# Reading substitutions in a nanobody against a BrnT toxin

The target is a bacterial toxin of the BrnT family. Its binding site is built mainly from β-strands, with helices and a loop near the end of the chain also contributing.

Target sequence: MESIWDEQKNMSNKAKHGVSFETAALVFDDPLHLSMLDRIEGGEERWQTMGMVGNVVVLLVAHTFIEDDGEEVARIISARKATRKERKCYEQGHKETGR

Starting nanobody: QVQLVESGGGLVQPGGSLRLSCAASGFTFRDVSMIWVRQAPGKGPEWIAYITSGDYHFRDDSTKGRFTISRDNAKNTLYLQMTSLKPEDTALYYCARPSFDFDDIYYRGPGTQVTVSS

Predicted structure:
């Protein structure tokens, strides 16, 4: 999965949350990542993806999907470390879908 | 214009059950995520359960499966079904629209008080 972002947003996210978007993009490499449609605004789907990076930290990434020349690309908007509660949800999340 | 109004709280004995409701208006309810949060006296706010527009939901494991979030998009209503209530569940419970980008909660209701006492 290719990822793109606004570099000013990347800088402010690092300042606020201590996570770069370069690091956030690695959540898509976690084969156990969980992507959830969070909301729809102005017809645009807005997603949150939770995944483990470096086998040590779970991140939560807010993003959209766009198409670039027929390929799906994640546009990263915000990212942070999961809280302890959210990490537990990641560890159990494969069994707690609303299906 | 946006309103969230909680109901269903009250005084209940330990072991009891309550269903909280959150009536939503002023936005397209089915398109947004919703969250239940509680705040006990002298403690910070604590999220309880989260439900997305894509029908995924998450629960805090500290409630050990006693609380279930659901939504009825036809009635613009969010629910929290609480069972096996304990005195430590005593708190103000409110619903909210969380921010997408993790920075702010956009709206929350005034809350409904739940008191668990013998």

All structures and binding effects here are predicted from modelled interfaces, not measured. Residues are numbered sequentially along each chain, without an antibody numbering scheme. Each mutant is made from the best design so far and compared with it.

## 1. P to F at position 98

P to F at position 98 is predicted to be unfavorable for binding. In the binder's CDR3 loop, P98 makes a backbone hydrogen bond to target R39. The mutant has no reliable binding pose, so the cause is uncertain, but proline's rigid ring may help shape the loop. P98 stays.

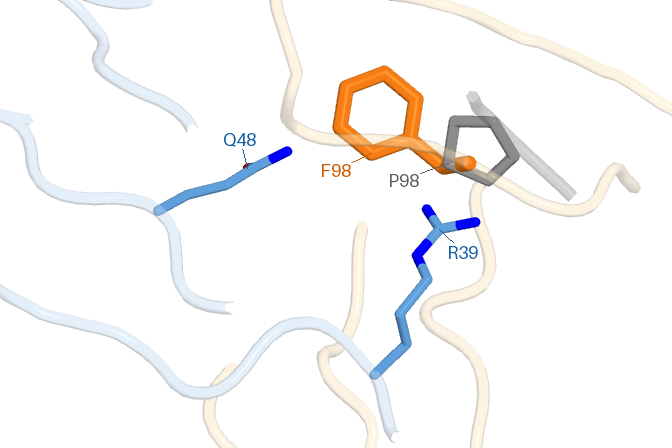
P to F at position 98, overlaid on the earlier pose, with the old side chain gray, the new one orange, and target R39 and Q48 blue. Throughout, dashed lines are the polar contacts of just the one model drawn; the description keeps to bonds found in a majority of the models.

## 2. D to R at position 31

With D to R at position 31, the modelled complex appears less stable. D31, in CDR1, rests against target I40, and their backbones share a hydrogen bond. The mutant cannot be placed with confidence; perhaps a long, positive side chain suits this spot poorly. D31 is kept.

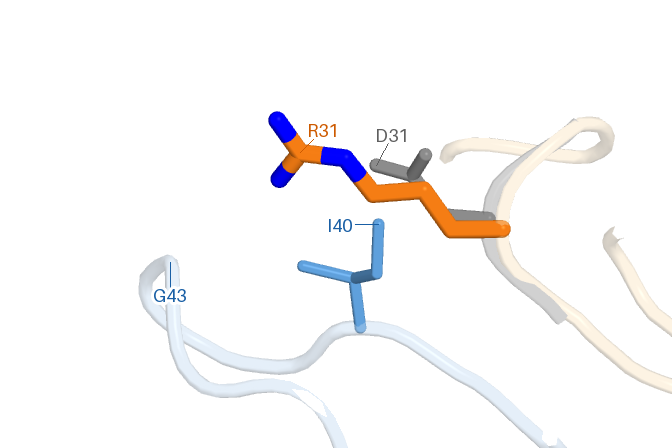
D to R at position 31, overlaid on the earlier pose beside target I40 and G43.

## 3. V to Y at position 32 and S to T at position 33

The binder bearing V to Y at position 32 and S to T at position 33 is predicted to outperform the best design so far. In CDR1, V32 only grazes target D38 and R39, whereas Y32 lies against R39 and E41 and hydrogen-bonds to E41. T33 keeps serine's contacts with target D38 and adds a hydrogen bond to its backbone, while the bond to R39 is lost.

Tyrosine's broad ring and polar tip plausibly suit these long, charged side chains, though neither substitution is tested alone. Both are carried forward.

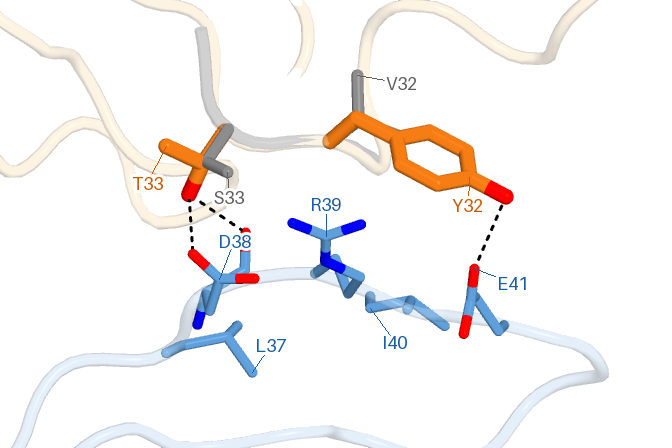
V to Y at position 32 and S to T at position 33, with target L37 through E41.

## 4. T to H at position 52 and S to K at position 53

T to H at position 52 with S to K at position 53 is expected to weaken binding greatly. In CDR2, T52 hydrogen-bonds to the backbone of target L37, and S53 now only skims L37 through I40. No dependable pose emerges for the mutant. Either larger side chain might crowd the target strand, and neither is kept.

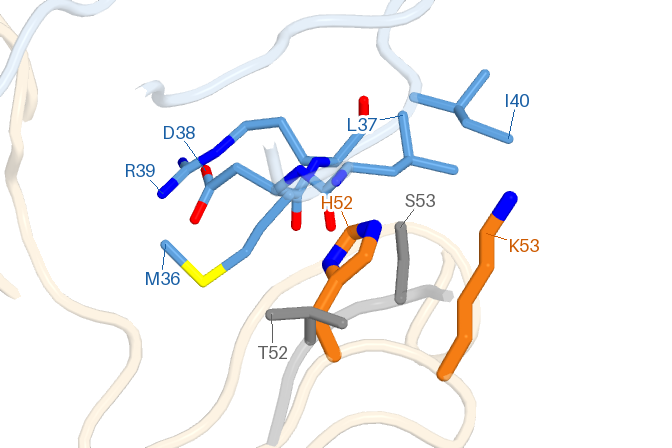
T to H at position 52 and S to K at position 53, overlaid on the earlier pose by target M36 through I40.

## 5. F to Q at position 102

The predicted effect of F to Q at position 102 is strongly unfavorable. F102, in CDR3, nestles among target Q48, L60, A62, S78, A79 and R80. The mutant lacks a trustworthy pose, probably because flexible, polar glutamine cannot replace a flat ring on this partly hydrophobic patch. F102 stays.

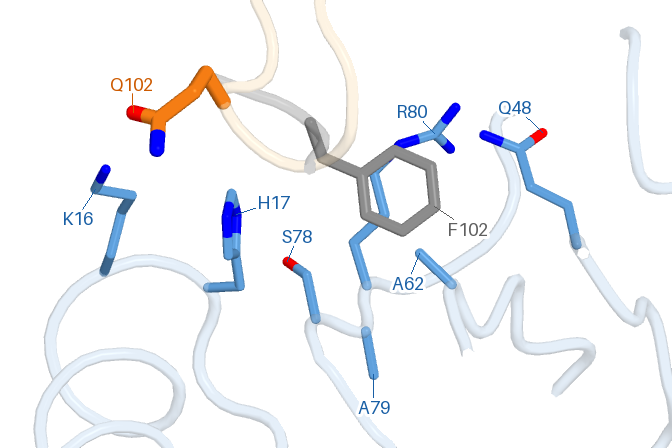
F to Q at position 102, overlaid on the earlier pose near target Q48, A62 and S78 through R80.

## 6. D to S at position 101

Carrying D to S at position 101, the modelled complex appears far less stable. D101, in CDR3, hydrogen-bonds through its backbone to target S78. Serine has the same backbone, yet the mutant's placement is unresolved, so this contact does not explain the loss. D101 is retained.

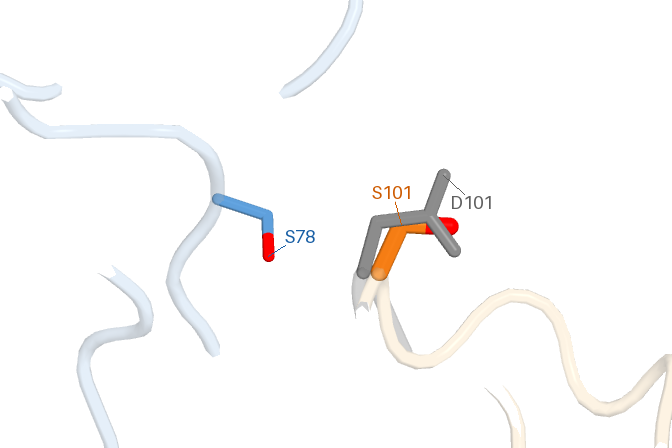
D to S at position 101, beside target S78.

## 7. F to S at position 100

The binder bearing F to S at position 100 is predicted to fall far behind the best design so far. F100, in CDR3, packs among target D38, R39, R46, W47, Q48, A62, H63 and I77, and its backbone hydrogen-bonds to Q48. Serine would presumably leave much of that space empty, and no convincing pose results. F100 stays.

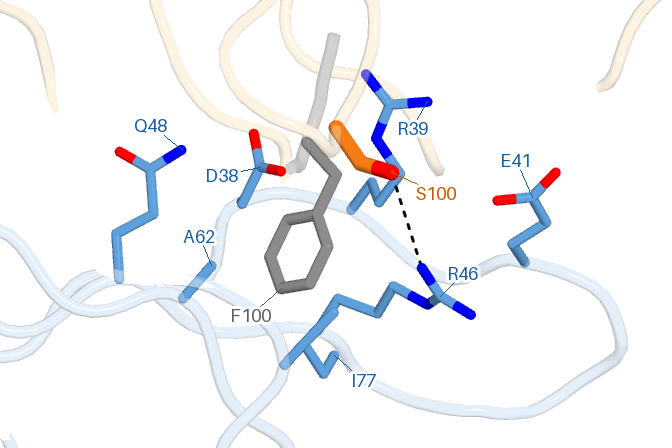
F to S at position 100, near target D38, R39, R46, Q48, A62 and I77.

## 8. H to N at position 57 and F to Q at position 100

H to N at position 57 with F to Q at position 100 is expected to weaken binding sharply. H57, in CDR2, leans on target G98, while F100 spans several target strands. The mutant cannot be positioned reliably. Losing the F100 ring could suffice, as the serine mutant suggests, but the share of N57 is unknown. Both are dropped.

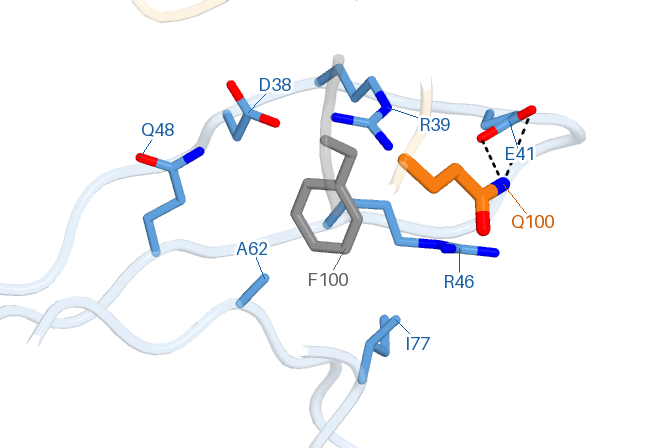
F to Q at position 100, near target D38, R39, R46, Q48, A62 and I77.

## 9. F to E at position 102

F to E at position 102 is computed to be highly unfavorable for binding. It puts a charge where the binder's ring meets target L60, A62 and A79, and yields no credible pose. Although target R80 is nearby, both glutamate and glutamine fare badly, suggesting that nonpolar packing matters most here. F102 remains.

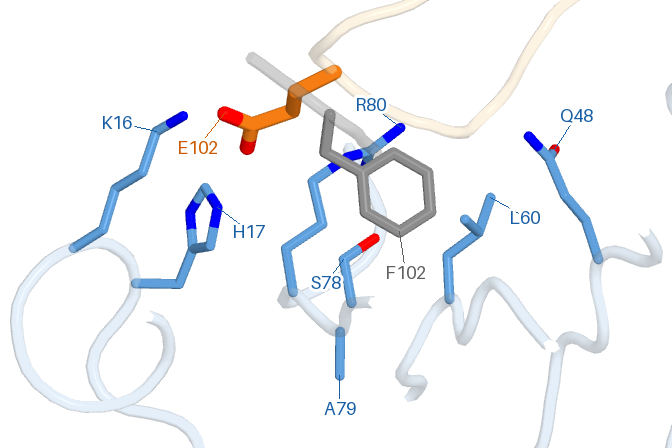
F to E at position 102, near target Q48, L60 and S78 through R80.

## 10. D to R at position 31, alongside Y32 and T33

With D to R at position 31 in the updated CDR1, the modelled complex again appears less stable. R31 keeps the backbone hydrogen bond with target I40 but loses the packing. Elsewhere, binder F100 loses its hydrogen bond and packing with target Q48, and binder W47 leaves target C89.

Binder H57 gains a hydrogen bond to target E96, and binder F58 meets target M50 and C89, apparently without compensating. One substitution can thus shift distant contacts. D31 stays.

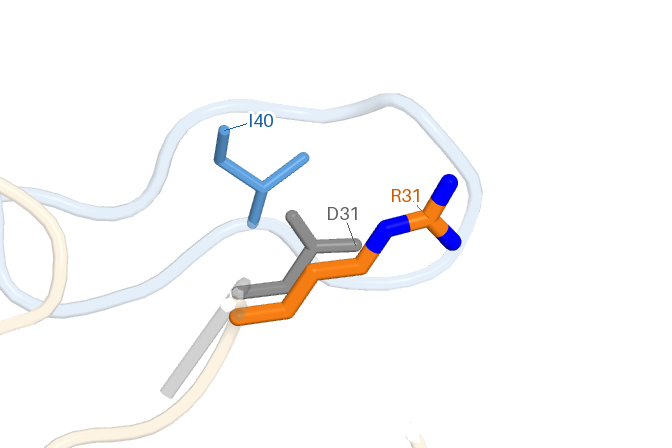
D to R at position 31, beside target I40.

## 11. F to Y at position 100

The binder bearing F to Y at position 100 is predicted to underperform by a wide margin. Tyrosine adds only a hydroxyl, yet no reliable pose remains. The space lined by target W47, A62, H63 and I77 may lack room or a hydrogen-bonding partner for that group. F100 is kept.

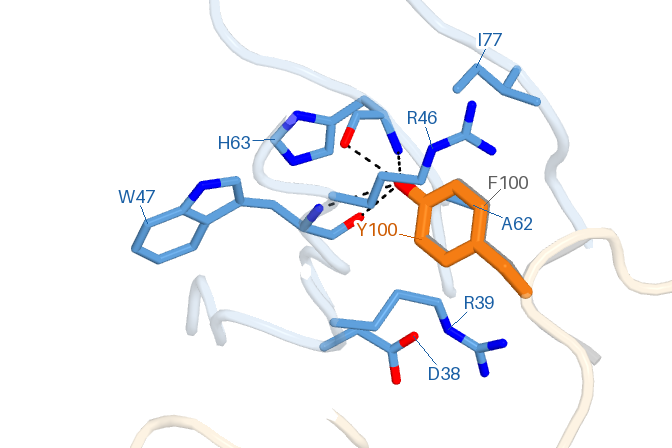
F to Y at position 100, near target R46, W47, A62, H63 and I77.

## 12. G to N at position 54

G to N at position 54 is expected to improve binding. In CDR2, glycine scarcely reaches target L37, while asparagine supplies a side chain that packs against it. Binder S53 also gains a hydrogen bond to the L37 backbone, and binder F58 settles against target C89. A closer fit of CDR2 probably accounts for the gain, and N54 is carried forward.

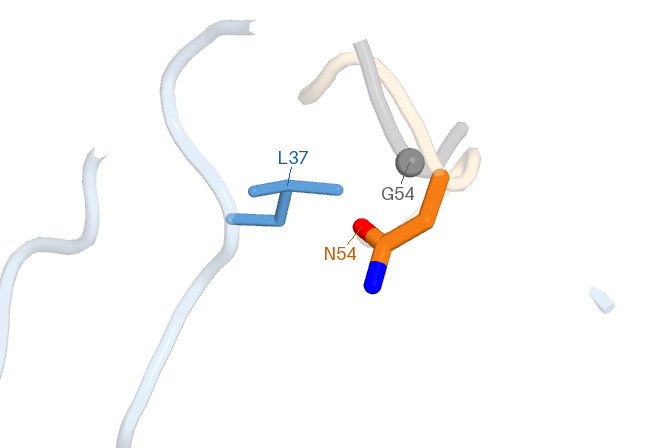
G to N at position 54, beside target L37.

## 13. T to I at position 33 and F to M at position 100

The predicted effect of T to I at position 33 with F to M at position 100 is very unfavorable. Isoleucine lacks the hydroxyl that T33 offers target D38, and methionine, though hydrophobic, lacks the flat shape of F100. The mutant's pose is uncertain, and either change could be responsible. Neither is kept.

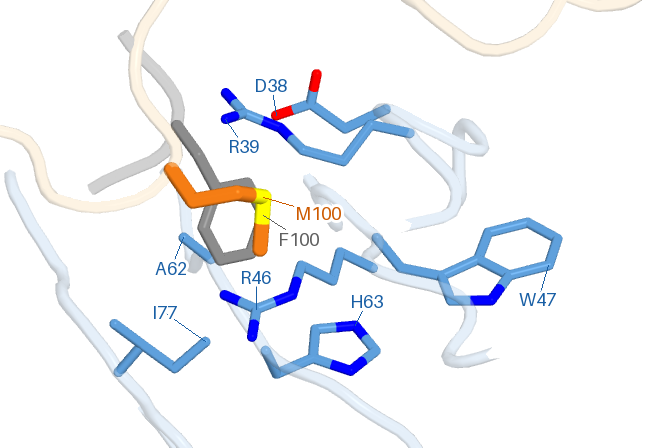
F to M at position 100, near target R46, W47, A62, H63 and I77.

## 14. S to T at position 99

Carrying S to T at position 99, the modelled complex appears less stable. Either residue at this CDR3 position merely brushes target R39 and Q48. Farther away, binder H57 gains hydrogen bonds to the backbone of target E96, while binder F58 loses its packing against target C89. These contacts offer no clear explanation. S99 stays.

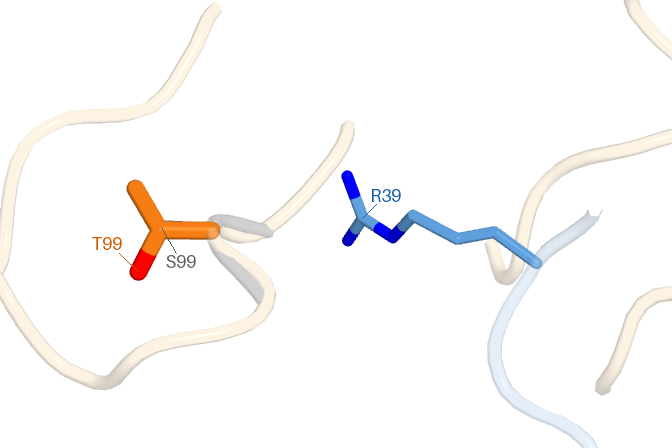
S to T at position 99, beside target R39.

## 15. Y to V at position 32 and T to D at position 33

The binder bearing Y to V at position 32 and T to D at position 33 is predicted to perform far worse than the best design so far. Valine is probably too short to replace tyrosine against target R39 and E41, and aspartate may repel target D38. No dependable pose emerges, and the effects cannot be separated. Y32 and T33 remain.

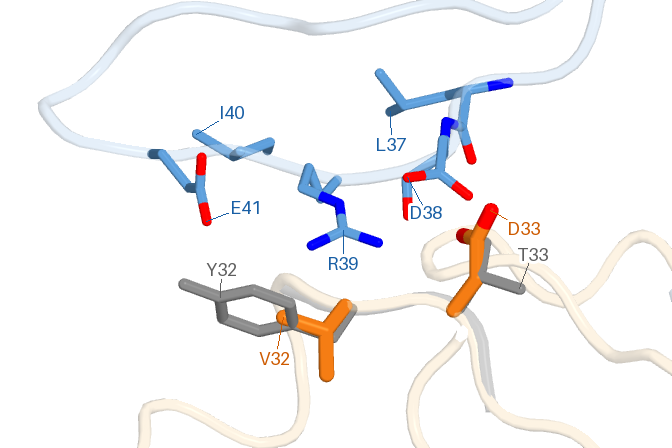
Y to V at position 32 and T to D at position 33, overlaid on the earlier pose by target L37 through E41.

## 16. S to V at position 53

S to V at position 53 is expected to improve binding. S53 hydrogen-bonds to the backbone of target L37; V53 instead packs against that leucine and pairs with it backbone to backbone. Neighboring N54 gains packing against target M36 and a hydrogen bond to the L37 backbone. Compact, nonpolar valine favors extended backbones, which plausibly suits this strand. V53 is carried forward.

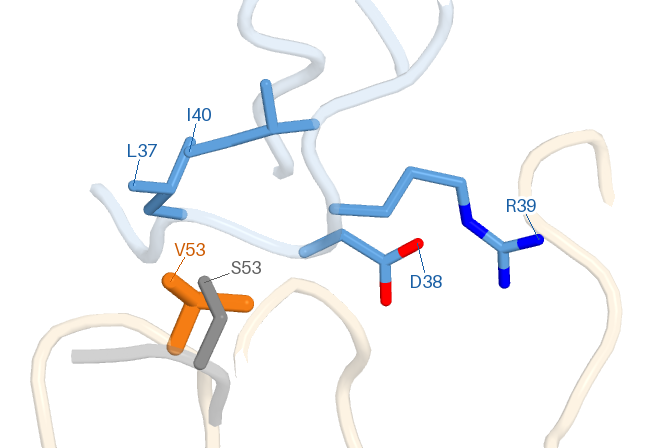
S to V at position 53, with target L37 through I40.

## 17. V to S at position 53 and Y to E at position 106

V to S at position 53 with Y to E at position 106 is predicted to be strongly unfavorable. In CDR3, Y106 has no lasting target contact, whereas E106 forms a salt bridge with target R39. However, S53 trades packing against target L37 for a hydrogen bond, and binder N54 loses its M36 packing and its hydrogen bond to L37.

Undoing the valine probably explains part of the loss, and E106 is not tested alone. A new salt bridge does not guarantee a better design, and both substitutions are dropped.

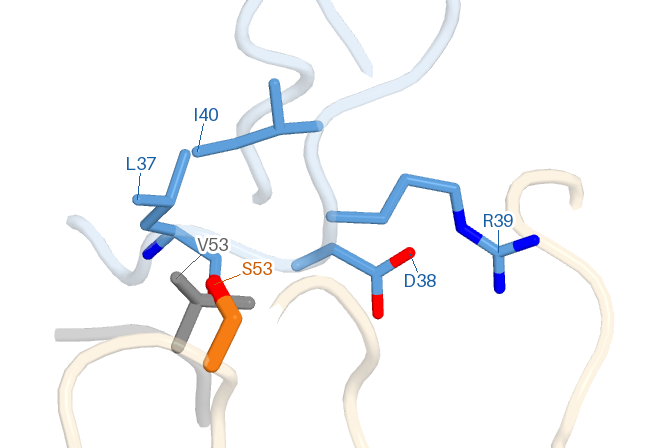
V to S at position 53, with target L37 through I40.

## The best design and what the target favors

Mutant 16 is the best overall and is predicted to bind far better than the start, with a confidently modelled interface. It carries V to Y at position 32, S to T at position 33, S to V at position 53 and G to N at position 54.

Final sequence: QVQLVESGGGLVQPGGSLRLSCAASGFTFRDYTMIWVRQAPGKGPEWIAYITVNDYHFRDDSTKGRFTISRDNAKNTLYLQMTSLKPEDTALYYCARPSFDFDDIYYRGPGTQVTVSS

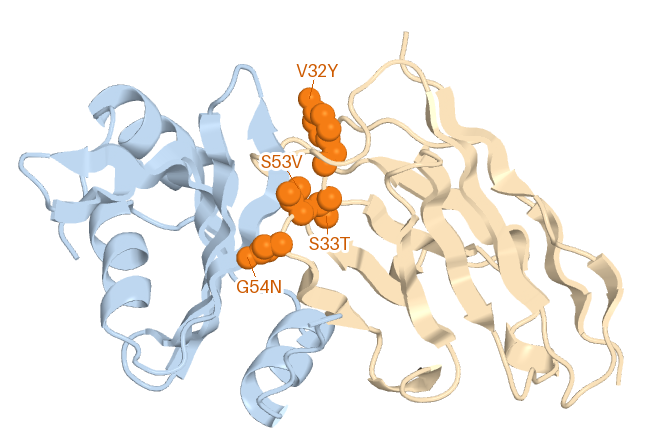
The whole final complex, with the target pale blue, the binder pale orange, and side chains that differ from the start as orange spheres.

The predictions favor phenylalanine at binder positions 100 and 102, packed against the target's strands, with P98, S99 and D101 preserved around them. Along target M36 through E41, they favor backbone hydrogen bonds reinforced by close side-chain packing. In the binder, that means aspartate at 31, tyrosine at 32 together with threonine at 33, compact nonpolar valine at 53, and asparagine at 54.

They disfavor polar replacements for either phenylalanine, even tyrosine at 100, as well as arginine at 31 and the bulkier histidine and lysine pair at 52 and 53. Removing the hydroxyl at 33 also looks risky, although that evidence comes only from combined substitutions.